# Sequence edits to a minibinder against toluate 1,2-dioxygenase subunit beta

The target was toluate 1,2-dioxygenase subunit beta from Pseudomonas putida.

Target sequence: MTISYEAVRDFLYREARYLDDKQWESWLEMYAPDATFWMPAWDDRDQLTEDPQSQISLIWYGNRSGLEDRVFRIKTERSSATIPDTRTSHNISNLELLEQSDGVCKLRYNWHTMNYRYKTVDHFFGTNFCTLDTCGETPLITAKKVVLKNDYIRQVIDVYHV

Starting binder sequence: GPPVVIYEPPIYDEKGDIKKIRIPVKGPKNFNIMDLEIEASSIRTKKEGEYWVIILRPEKYIR

In silico complex, binder last:
């Protein structure tokens, strides 16, 4: 039920690898079926969305089905000869375990993703807050909050950029 | 992405670029800004009366 700092780090590195290597099904399996995925938006006073139920977010998925839909779209677009593939490098740093009890681990980390497409490198960066169920032999993500600190991108952002 | 239904027409600037999008507060519950698939230099939100206003700003550094 208790997970080490190193095991959490390795878990997050594995998630980053699955995204970079386009191992979409393996990536989805890291999430519990009822996992939430939340990218709050910035308001005009430079404050983040606080409640995804009553405020607008960049992305709010109340369970894993939203991520599954994004993966389906990615795979459909990838089979099109007219849509170029993107290359990503996800970088994780400054992991902190915030609390851990009863098979639940809450943590935060900084992230930076480089994305190459159309001969241009775009950078996305921020801080993630993640809740893990650590009861099984491998952890499952039950909530991920993605704080995107560049409040814009020069092209459409998707789940594999963060 | 899936189609997004916008309740109000977008508000355009003098150059014809989208400046603001207004979504009723009591509108669709599953609205996500990223589903608009709009390129903007800045994406900010503001509550104005019964609307969530998505403010889009082109930056001169984008192009």
């Amino acid at each position: 039920m208790t997970i080490s700092y190193e095991a959490v780090r390795d878990f997050l590195y594995r998630e980053a690898r699955y995204l970079d290597d386009k191992q979409w099904e393996s990536w989805l399996e890291m999430y519990a079926p009822d996992a939430t995925f939340w990218m709050p938006a910035w308001d005009d006073r430079d404050q983040l969305t606080e409640d995804p139920q009553s405020q607008i977010s960049l992305i709010w998925y109340g369970n894993r089905s939203g991520l599954e839909d994004r993966v389906f779209r990615i795979k459909t677009e990838r089979s099109s000869a007219t849509i170029p593939d993107t290359r990503t490098s996800h970088n994780i740093s400054n992991l902190e375990l915030l609390e851990q009890s009863d098979g639940v681990c809450k943590l935060r980390y900084n992230w930076h993703t480089m994305n190459y497409r159309y001969k241009t490198v775009d950078h996305f960066f921020g801080t993630n807050f993640c809740t893990l169920d650590t009861c099984g032999e491998t952890p499952l993500i039950t909530a991920k909050k993605v704080v995107l600190k560049n409040d814009y991108i020069r092209q459409v952002i998707d789940v594999y950029h963060v | 992405g899936p189609p997004v239904v916008i309740y109000e027409p977008p508000i355009y600037d003098e150059k014809g670029d989208i400046k603001k999008i207004r979504i009723p507060v009591k509108g669709p519950k599953n609205f996500n800004i990223m589903d608009l698939e709009i390129e903007a230099s800045s994406i900010r939100t503001k509550k104005e009366g019964e609307y969530w206003v998505i403010i889009l700003r082109p930056e001169k550094y984008i192009r």

All structures and outcomes were computed predictions, and none was confirmed by experiment.

## Round 1: T45K

Binder T45, in the third strand, formed backbone hydrogen bonds with target W42 and D44. T45K left the binder's predicted affinity about the same, and the starting design remained the parent.

K45 kept those bonds, packed against target A41, D43 and I56, and hydrogen-bonded to target T49 and the I56 backbone. Neighbouring binder R44 lost its packing on target W42 and D43, which may have offset the gains.

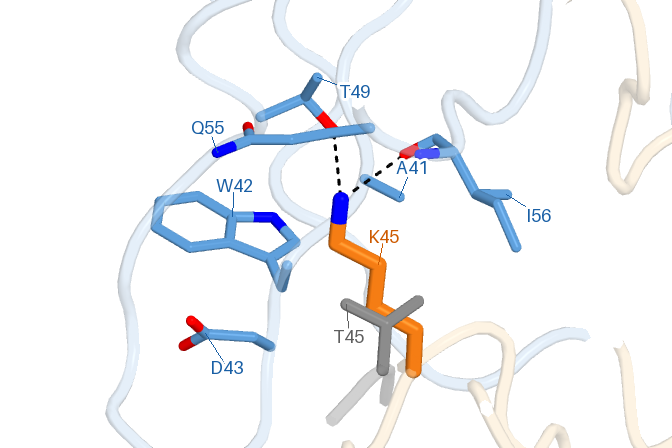
T45K, with the old side chain in gray, the new one in orange and target A41, W42, D43, T49, Q55 and I56 in blue. Only one of the repeated predictions is pictured each time, with dashes for its possible hydrogen bonds; the text follows the consensus of the predictions, so the two can differ.

## Round 2: T45Y

T45Y put an aromatic ring at the same position, where threonine paired with target W42 and D44. The result was a decline in predicted binding, and the edit was dropped.

Y45 preserved the pairing and lay against target A41, W42, D43 and I56, but the binder shifted. Binder N32 lost target I59 and W60, and binder I33 lost target I56. The rigid ring was probably harder to accommodate than flexible lysine.

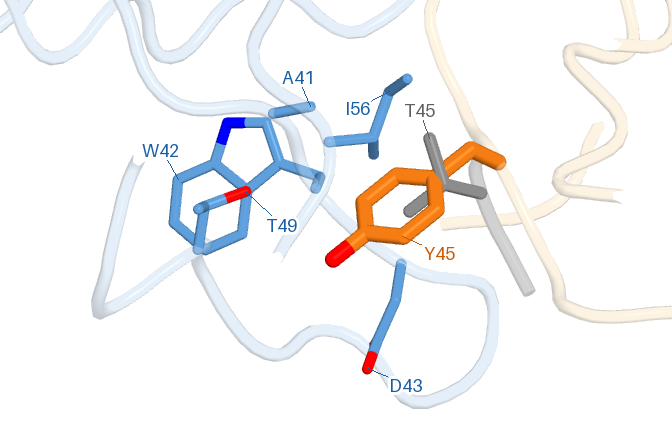
T45Y beside target A41, W42, D43, T49 and I56.

## Round 3: A40I

A40I enlarged a binder loop residue that only grazed target Y152 and I153. The parent was roughly matched in predicted binding and was retained.

I40 made only marginal contact with target I153 and R154, so the added hydrophobic bulk apparently found little to pack against.

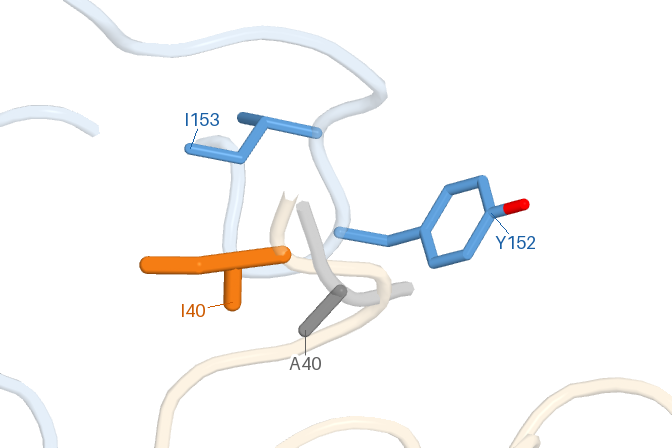
A40I with target Y152 and I153.

## Round 4: E39Y

Binder E39, in the same loop, rested against target R154 and Q155. The modelled binding of the E39Y variant was weaker than the parent's, and it was set aside.

Y39 kept both contacts and added target V156, but binder I43 lost its backbone hydrogen bond with target D151. That loss, or the removal of a negative charge near target R154, may have outweighed the extra packing.

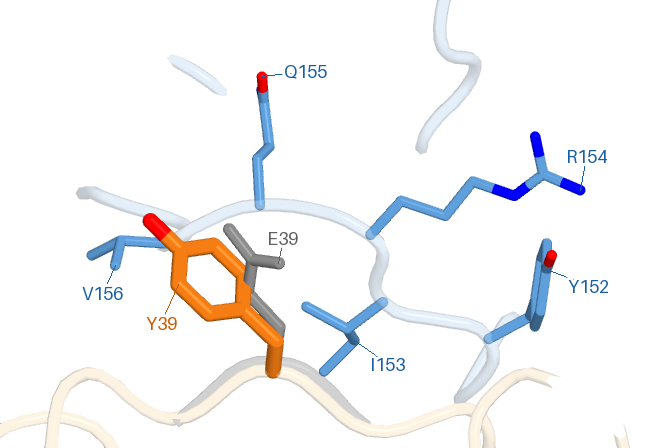
E39Y alongside target Y152, I153, R154, Q155 and V156.

## Round 5: T45R/W52I

T45R/W52I changed both the binder threonine paired with target W42 and D44 and a fourth-strand tryptophan that lay on target Q55 and I56. This sequence was predicted to bind far more loosely and was discarded.

The binder could no longer be placed reliably on the target, so no new contacts could be assigned. Losing the broad tryptophan ring or adding a bulky arginine could have been responsible, but neither edit was tested alone.

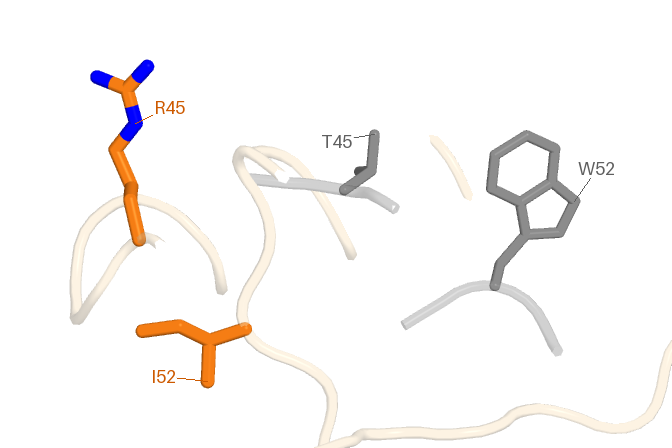
T45R/W52I, with the old binder laid onto the new pose and no target residue near enough to draw.

## Round 6: S42N

Binder S42, in the third strand, hydrogen-bonded to target D151. S42N probably reduced predicted binding, and the parent was kept.

N42 still bonded to target D151 and added a backbone hydrogen bond with it. Elsewhere, the salt bridge between binder E37 and target R73 disappeared, which may have cost more than the new contacts supplied.

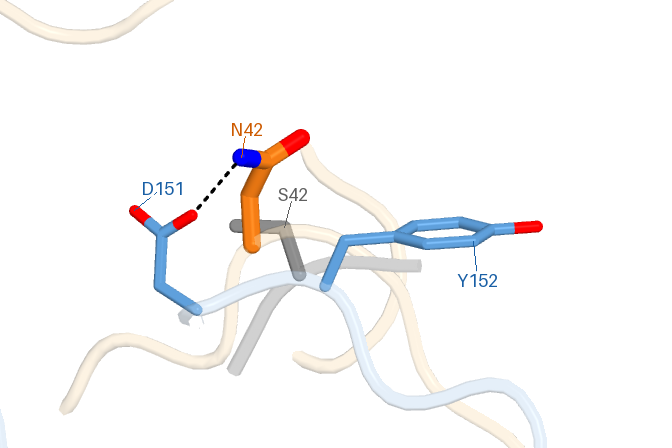
S42N next to target D151 and Y152.

## Round 7: G1Y

G1, at the binder's N terminus, had no consistent contact with the target. G1Y rendered predicted binding neither stronger nor weaker and was not carried forward.

Y1 packed against target D69 and R73 and hydrogen-bonded to their backbones, while binder E37 came close to the like-charged target E77. That repulsion, or the cost of ordering a free terminus, may have cancelled the benefit.

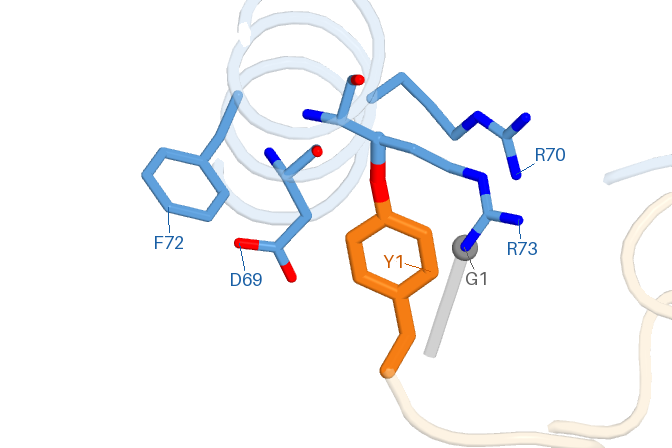
G1Y with target D69, R70, F72 and R73, the old binder laid onto the new pose.

## Round 8: E39W

E39W replaced the binder loop glutamate that contacted target R154 and Q155. Introducing it brought a decline in computed binding, so the parent stood.

W39 touched the same two residues. As with tyrosine, binder I43 lost its backbone bond to target D151, which now paired with binder S42. The shared loss suggested that a large ring at position 39 disturbed the alignment of the adjoining strand.

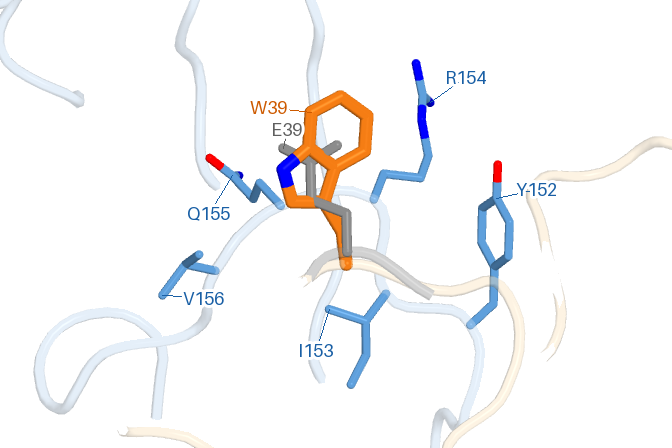
E39W alongside target Y152, I153, R154, Q155 and V156.

## Round 9: T45V

T45V exchanged a hydroxyl for a methyl group on the binder residue paired with target W42 and D44. The variant about equalled the parent in predicted binding and was not adopted.

V45 kept the backbone pairing and traded the side-chain hydrogen bond to target W42 for packing on target A41, D43 and I56. Together with T45K, this implied that the position worked mainly through its backbone.

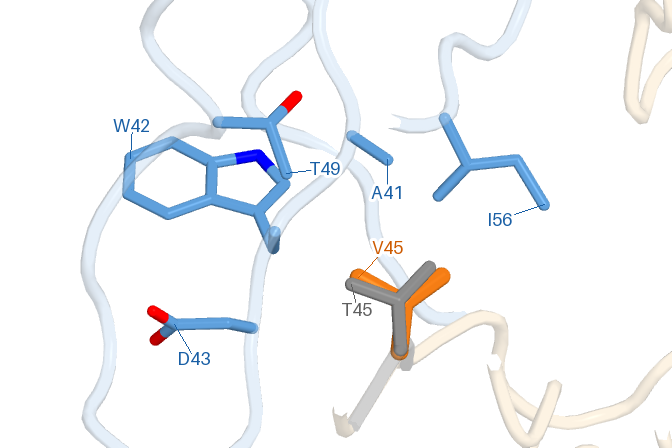
T45V among target A41, W42, D43, T49 and I56.

## Round 10: A40D

A40D placed a carboxylate where the binder's loop alanine had brushed target Y152 and I153. The variant's predicted binding was stronger, and it became the parent.

D40 hydrogen-bonded to target Y152 and made backbone hydrogen bonds with target I153 and R154. Isoleucine had formed none of these, so the short acidic residue may have settled the loop against the target, perhaps helped by the positive charge of target R154.

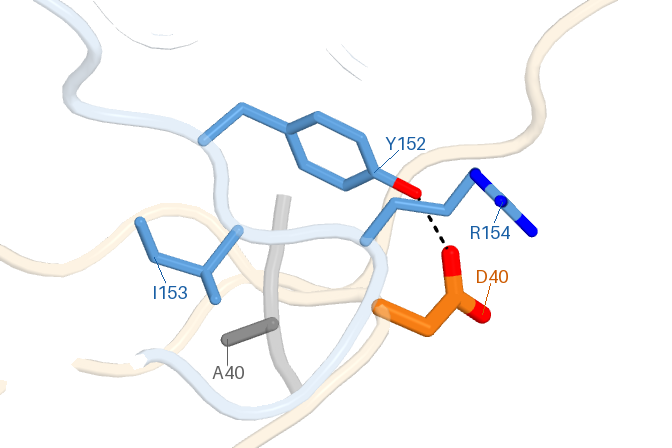
A40D with target Y152, I153 and R154.

## Round 11: I43R

Binder I43, in the third strand, paired with the backbone of target D151 and packed against target I153. The sequence containing I43R was predicted to bind far more loosely, and the edit was rejected.

No dependable bound arrangement emerged. A long, charged side chain was presumably a poor partner for hydrophobic target I153, and it may have disrupted the backbone pairing too.

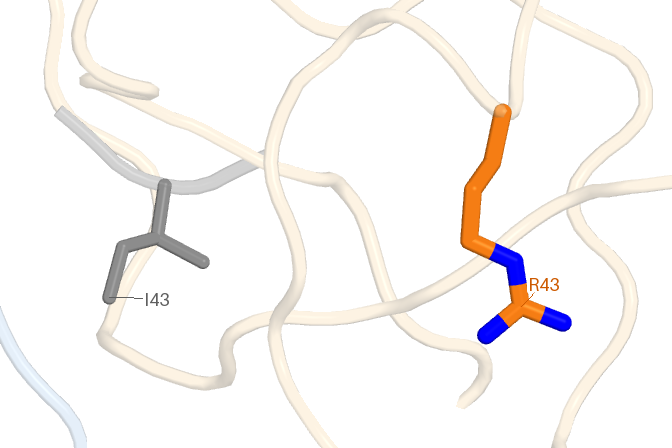
I43R, with the old binder laid onto the new pose and no target residue near enough to draw.

## Round 12: I38S

Binder I38, in the loop, made only glancing contact with target I153, Q155 and V156. I38S greatly improved predicted binding, making A40D/I38S the parent.

S38 touched the same residues just as lightly. Farther away, binder V25 and P28 replaced binder I23 and F31 against target I56, and P28 also reached target Q55. Local contacts did not explain the gain, which may have come from this repacking.

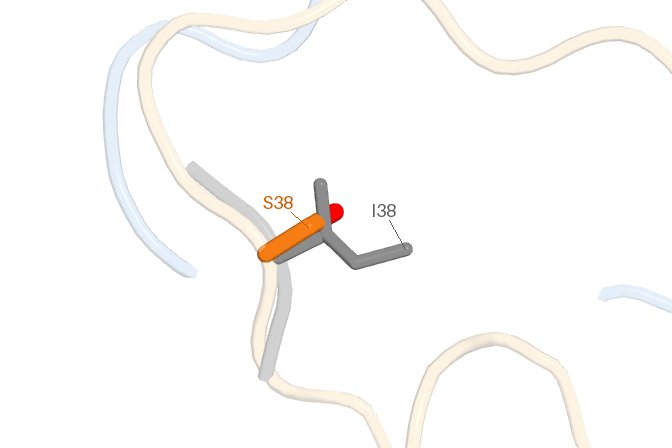
I38S, with no target residue close enough to be shown.

## Round 13: S38I/S41A

S38I/S41A restored the binder isoleucine near target I153, Q155 and V156 and removed the hydroxyl from a loop serine whose backbone bonded to target I153. The pair made predicted binding slightly stronger and was carried forward.

Contacts at both positions were unchanged and offered no explanation. The new parent differed from the round 10 design only by S41A, which indirectly indicated that alanine helped when I38 was present, possibly by influencing the loop's shape.

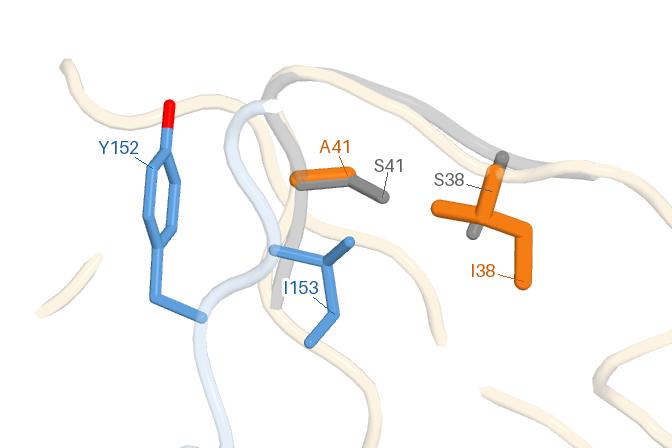
S38I/S41A with target Y152 and I153.

## Round 14: E37L/T45E

E37L/T45E altered two binder sites. Loop residue E37 formed a salt bridge with target R73 and touched target V156, while T45 paired with target W42 and D44 and now also touched target I56. The edits brought a decline in predicted binding and were not kept.

L37 retained target V156 but lost the salt bridge. E45 kept the backbone pairing and packed against target T49 and I56, and binder I43 lost its packing on target I153. These losses, or an added negative charge near target D43 and D44, could explain the decline, but the two edits were not separated.

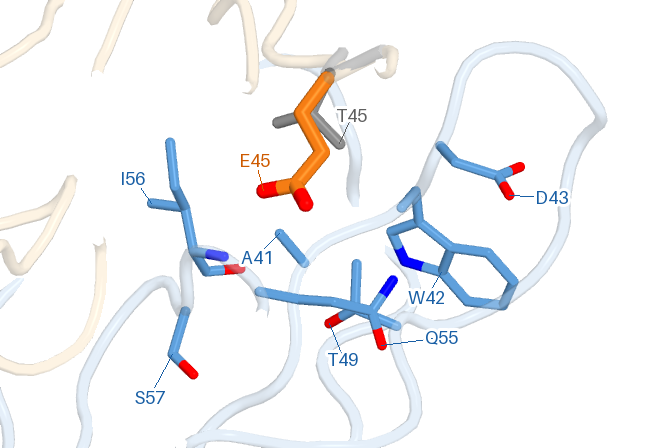
T45E with target A41, W42, D43, T49, Q55, I56 and S57.

## Final design

The best design carried A40D/S41A and was predicted to bind far better than the starting design, with a confidently modelled interface.

Final binder sequence: GPPVVIYEPPIYDEKGDIKKIRIPVKGPKNFNIMDLEIEDASIRTKKEGEYWVIILRPEKYIR

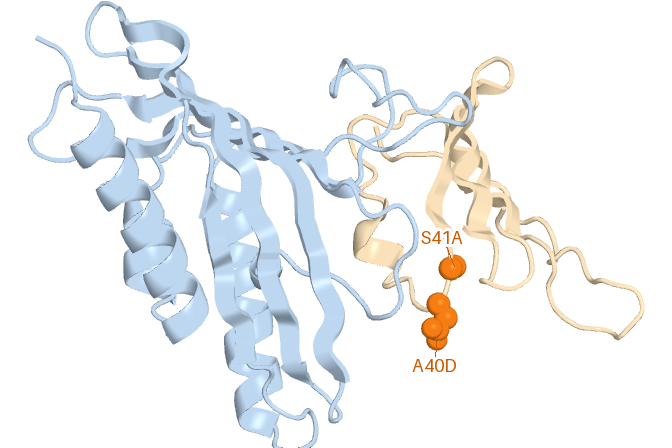
The final complex, with the target in pale blue, the binder in pale orange and side chains that differ from the start as orange spheres.

## What the target wants from a binder

The predictions favored backbone pairing with two target loops: binder positions 40, 41 and 43 with target D151, I153 and R154, and binder position 45 with target W42 and D44. The preferred side chains were aspartate at 40, alanine at 41, probably serine at 42 and hydrophobic isoleucine at 43. Position 45 tolerated threonine, valine or lysine. Serine at 38 helped greatly alongside S41 but was not tried with A41.

In the final model, binder I33 and M34 paired with target L58, and nonpolar binder V25, P28, I33, W52 and I54 surrounded target I56. Acidic binder D35 and E37 met target R70 and R73, respectively. None of these binder residues was edited alone, so their importance was inferred from their contacts.

The predictions disfavored aromatic rings at binder position 39, tyrosine at 45 and especially arginine at 43, as well as the pairs T45R/W52I and E37L/T45E. Extra side-chain packing often brought no predicted gain, whereas small residues in the loop facing target Y152 to V156 did.